Engineer: How does an antibody grip a helix where small and greasy side chains sit among charged ones? That is the site on this dinitrogenase iron-molybdenum cofactor protein from Oscillospiraceae.

Target: MKIAVTYENGQVFQHFGHTAQFKLYDVENGTVASSQVVDTNGSGHGALAGFLKDRQVDALICGGIGGGAQMALAEAGIRLYAGCQGDADTRVAELLAGTLVSADAATCDHHHGEEHTCGDHGCGHHESGHTCGHC

Starting Fv: VH: QVQLVQSGAEVKKPGSSVKVSCKASGYTSSVAFYSWVRQAPGQGLEYLGYIFLQSGTTNYNDKFKGRVTITADKSTSTAYMELSSLRSEDTAVYYCAREDFLTPPLPDNVWGQGTMVTVSS VL: DVVMTQSPLSLPVTLGQPASISCRSSQSLYNSLLGNGLYWFQQRPGQSPRRLIYKASNRASGVPDRFSGSGSGTDFTLKISRVEAEDVGVYYCMQVRYLPYTFGQGTKLEIK

Analyst: Every structure and effect here is computed, with no experimental confirmation. HC and LC mark the antibody's heavy and light chains, each numbered sequentially. Residues without a prefix belong to the target.

Engineer: LC L33 in CDR-L1 rests against M1, A59, R79 and Y81. Is LC L33S expected to enhance or reduce affinity?

Analyst: To reduce it sharply. No reliable pose emerges, probably because serine is too small and polar to cover that patch.

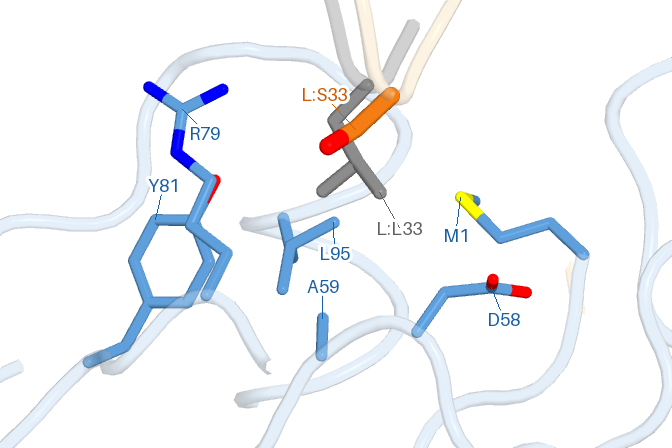
LC L33S, old side chain gray and new orange, with target M1, D58, A59, R79, Y81 and L95 in blue. In every panel, a dashed line is a polar contact in that particular model; some don't hold up in repeat predictions, and the text doesn't count them.

Engineer: LC L34 touches L95 and L96, and framework LC Y54 hydrogen-bonds to N29's backbone. Can I order LC L34V with LC Y54F without losing binding?

Analyst: No, predicted binding drops. Valine reaches only L96, and phenylalanine touches N29 without the hydrogen bond. Either loss could be responsible.

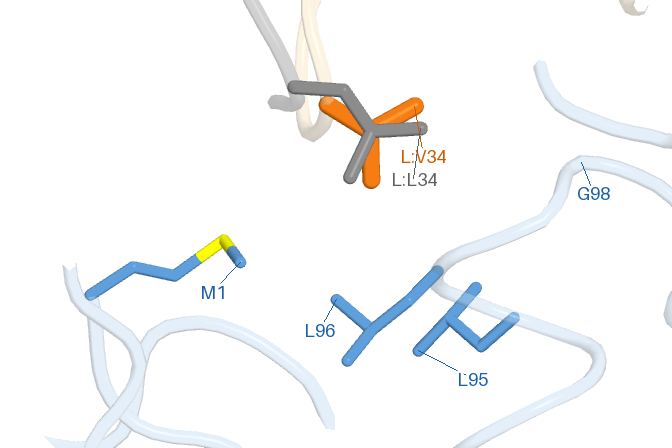
LC L34V with M1, L95, L96 and G98.

Engineer: HC L102 in CDR-H3 meets V32 and D89. Should I expect a boost from HC L102Y plus LC L33F, back at the M1 patch?

Analyst: No, expect a steep decline. The mutant has no trustworthy pose. Crowding is plausible, but neither swap can be singled out.

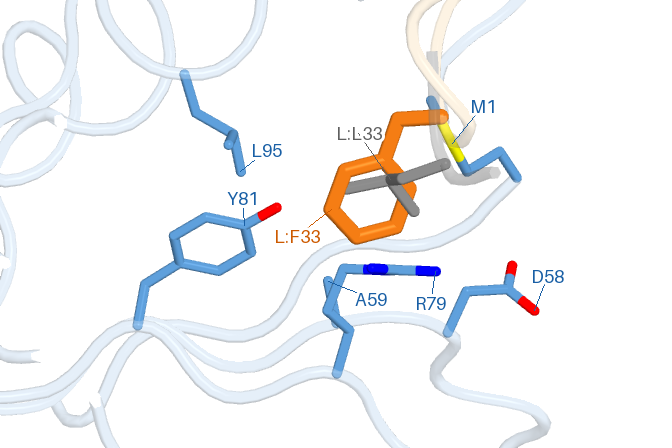
LC L33F with M1, D58, A59, R79, Y81 and L95.

Engineer: HC F52 in CDR-H2 lies on the helix at A93 and E94. Would HC F52Y be worth keeping?

Analyst: No, modelled binding declines. Tyrosine adds contact with T90 and a hydrogen bond to T99, so the contacts don't explain the loss.

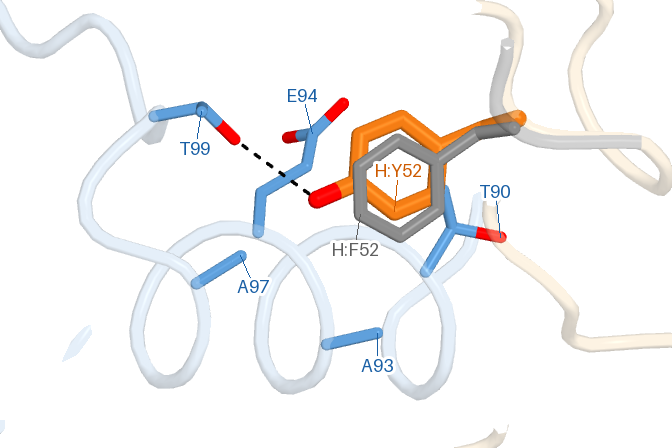
HC F52Y with T90, A93, E94, A97 and T99.

Engineer: Nearby, HC S55 grazes T90, R91 and E94. Tighter or looser after HC S55D?

Analyst: Tighter, as predicted, making this the reference, the design that further swaps build on. Aspartate sits against T90 and forms a salt bridge with R91, which likely drives the gain.

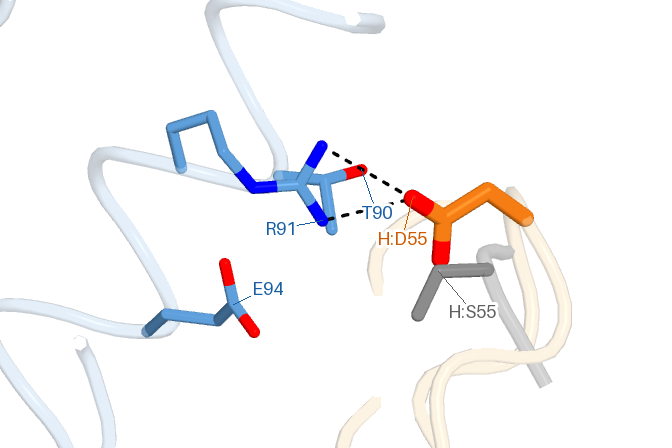
HC S55D with T90, R91 and E94.

Engineer: HC L106 in CDR-H3 leans on loop residue N29. Is HC L106K expected to raise or lower affinity?

Analyst: Neither, so leucine stays. Lysine only brushes N29 and T31, suggesting that this contact contributes little.

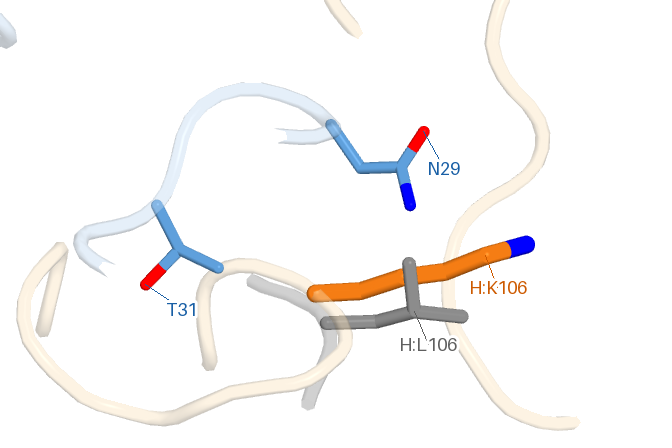
HC L106K with N29 and T31.

Engineer: HC F52 now covers T90, A93 and E94, HC D55 pairs with R91, and HC L102 touches V32, D89 and A93. Can I safely order HC F52L, HC D55Y and HC L102S together?

Analyst: No, computed binding falls heavily, and the pose is uncertain. Removing a ring, a charge and a hydrophobic contact together probably costs too much.

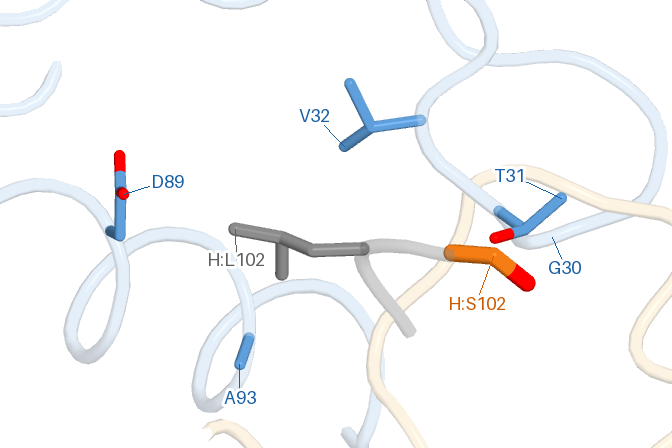
HC L102S, laid onto the reference's pose, with G30, T31, V32, D89 and A93.

Engineer: HC Q54 contacts D87, beside the bridge from HC D55 to R91. Should HC Q54H with HC D55H boost binding?

Analyst: No, expect a large decline. There is no dependable pose to read, though mostly neutral histidine would be a poor partner for R91.

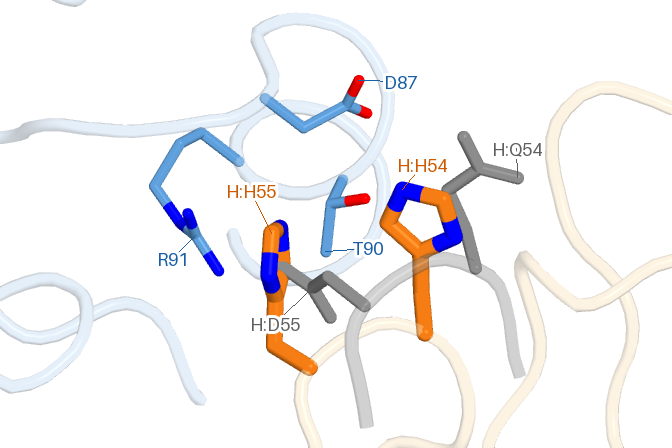
HC D55H and HC Q54H with D87, T90 and R91.

Engineer: HC P105 in CDR-H3 hardly reaches T31. Would HC P105G be worth adopting?

Analyst: Yes, predicted binding improves, and it joins the reference. Glycine merely skims E28, N29 and T31, so contacts offer little explanation. A more flexible loop may settle better.

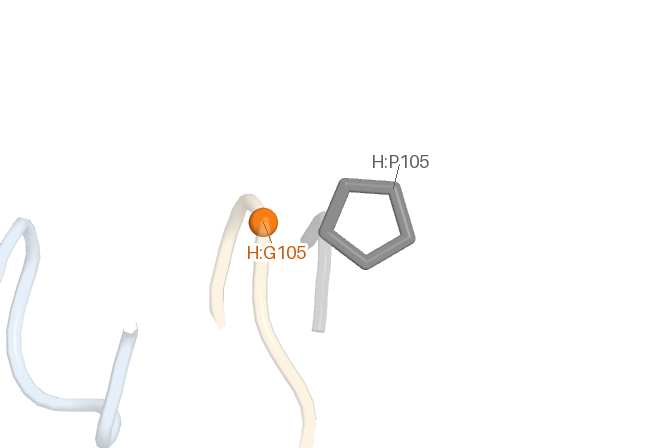
HC P105G, with no target residue close enough to draw.

Engineer: HC D55 still engages T90 and R91. Tighter or looser after HC D55S?

Analyst: Looser in the prediction, so aspartate stays. The salt bridge goes, as do HC T57's hydrogen bond to R91 and the contacts of HC L106 and HC P107 with N29. The charge pair may steady the wider interface.

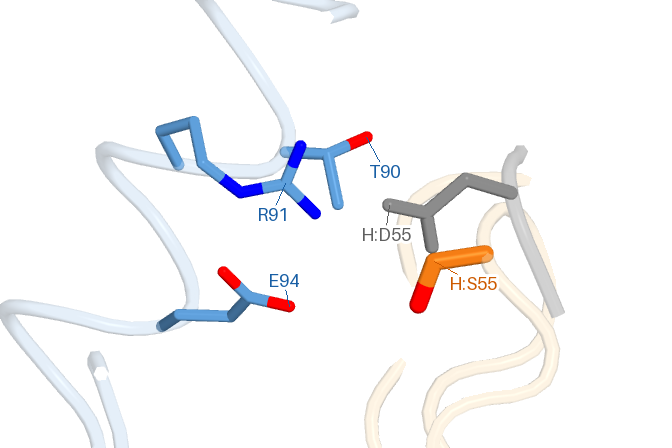
HC D55S with T90, R91 and E94.

Engineer: HC D108 in CDR-H3 has no steady contact, while LC Y101 in CDR-L3 touches T99 and hydrogen-bonds to A97's backbone. Should HC D108K with LC Y101R enhance or reduce affinity?

Analyst: They are expected to enhance it, and both enter the reference. Arginine keeps the A97 bond, and lysine finds no steady partner. Added positive charge might suit the site's acidic residues, but the contacts don't establish that or separate the swaps.

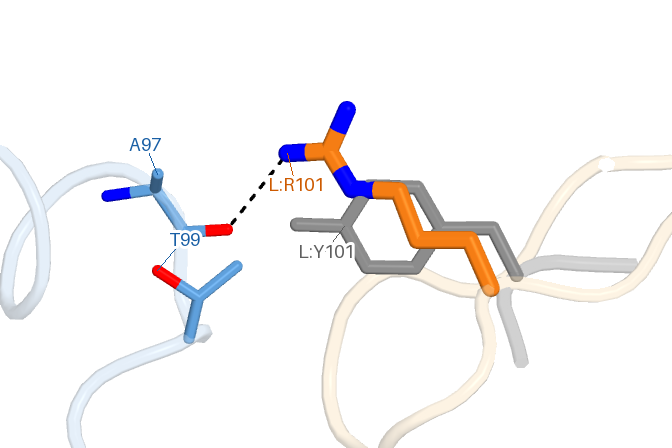
LC Y101R with A97 and T99.

Engineer: With HC F52 on T90, A93 and E94, can I order HC F52S without worry?

Analyst: No, binding is predicted to drop. Serine scarcely reaches T90. HC F33 picks up A93 and E94, and HC Y50 hydrogen-bonds to E94, apparently without making up for the ring.

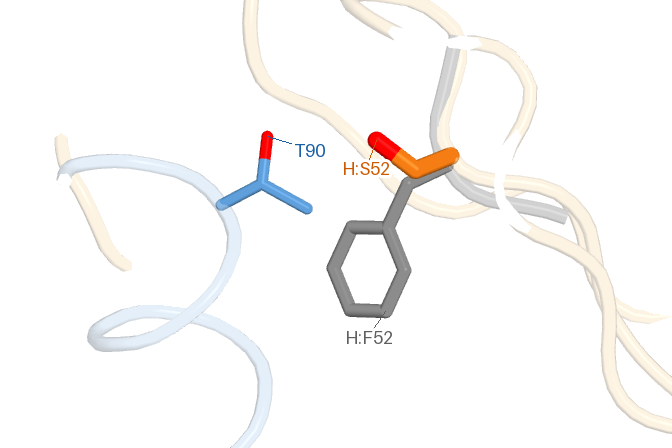
HC F52S with T90, the old binder laid onto the new pose.

Engineer: In CDR-H1, HC S29 has no steady contact and HC F33 touches A97 and T99. HC L102 meets V32, D89 and A93. Should I expect a boost from HC S29Y, HC F33M and HC L102F?

Analyst: Yes, a boost is predicted, and this mutant becomes the reference. HC F102 spans Y25, V32, D89 and V92, HC M33 keeps A97, and HC Y29 stays unengaged. The ring may fit better between strand and helix, though the credit belongs to the set.

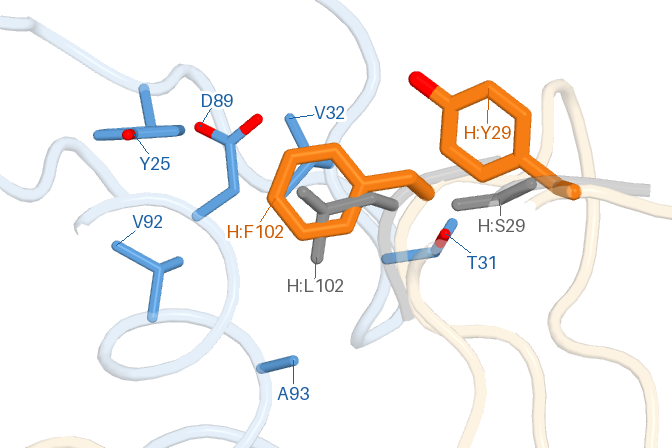
HC L102F and HC S29Y with Y25, T31, V32, D89, V92 and A93.

Engineer: HC F52 covers its helix patch, LC Y54 now only grazes N29, and LC L99 in CDR-L3 rests on T99. Would HC F52L, LC Y54T and LC L99D be worth keeping?

Analyst: No, modelled binding declines greatly. Leucine misses A93, threonine has no steady contact, and aspartate hardly meets T99. These packing losses probably add up.

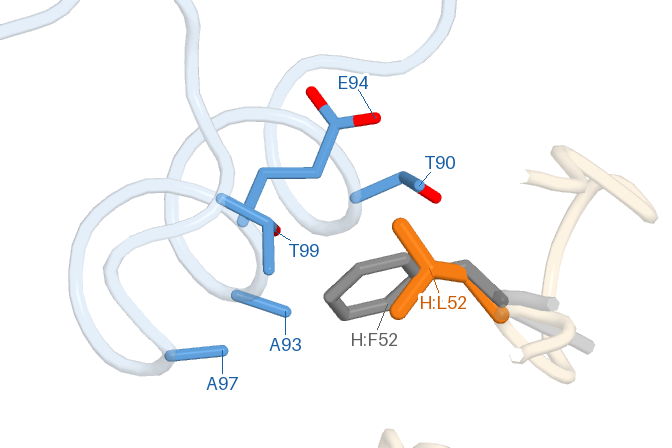
HC F52L with T90, A93, E94, A97 and T99.

Engineer: LC N31 in CDR-L1 brushes R79 and Y81. Tighter or looser after LC N31D?

Analyst: Neither, really, by prediction, so the reference stands. Aspartate forms a salt bridge with R79, perhaps only repaying the cost of shedding water.

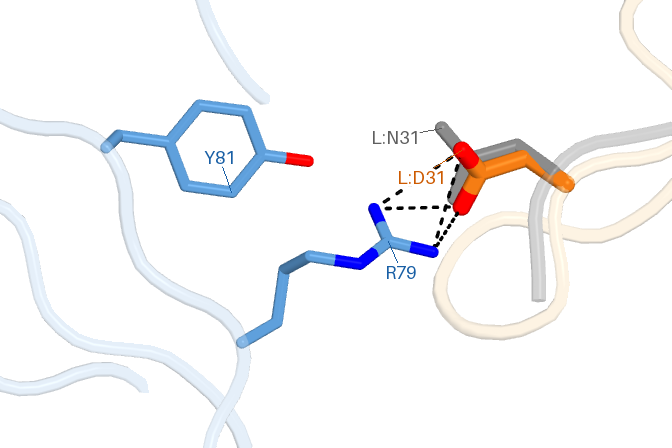
LC N31D with R79 and Y81.

Engineer: HC K108 lacks a steady partner, and LC V96 in CDR-L3 skims A97 and G98. Are HC K108R and LC V96T together expected to enhance or reduce affinity?

Analyst: Expected to do neither, and they aren't kept. Arginine stays unengaged and threonine skims the same residues, as befits conservative swaps at the margins.

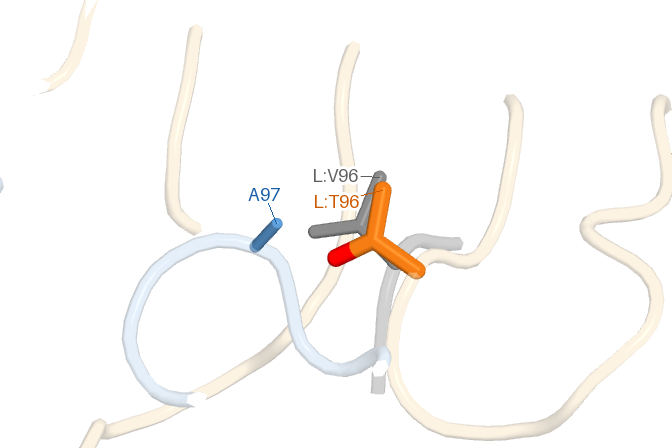
LC V96T with A97.

Engineer: Which design ranks highest overall?

Analyst: The one carrying HC S29Y, HC F33M, HC S55D, HC L102F, HC P105G, HC D108K and LC Y101R. Its predicted binding is far better than the start's, with a confidently modelled interface.

Final Fv: VH: QVQLVQSGAEVKKPGSSVKVSCKASGYTYSVAMYSWVRQAPGQGLEYLGYIFLQDGTTNYNDKFKGRVTITADKSTSTAYMELSSLRSEDTAVYYCAREDFFTPGLPKNVWGQGTMVTVSS VL: DVVMTQSPLSLPVTLGQPASISCRSSQSLYNSLLGNGLYWFQQRPGQSPRRLIYKASNRASGVPDRFSGSGSGTDFTLKISRVEAEDVGVYYCMQVRYLPRTFGQGTKLEIK

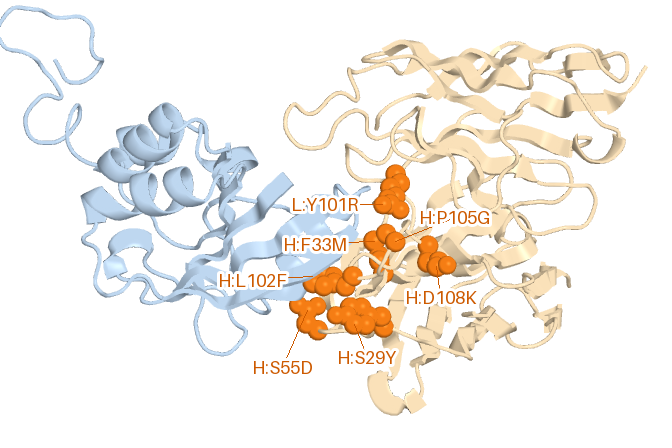
The final complex, target pale blue and binder pale orange, with side chains that differ from the start as orange spheres.

Engineer: So what does this target want from a binder?

Analyst: The predictions favor hydrophobic cover with one well-placed charge pair: phenylalanine at HC 52 on the helix, leucine at LC 33 against M1, A59 and Y81, and aspartate at HC 55 facing R91. HC F101, never swapped, lies across A93, L96 and A97 and makes a backbone hydrogen bond with V32. Glycine is favored at HC 105, while HC F102 and LC R101 have support only in combinations.

Avoid serine at LC 33, HC 52 or HC 55, and tyrosine at HC 52. Be wary of trimming several packing residues together, and don't assume that an extra hydrogen bond or salt bridge improves predicted binding.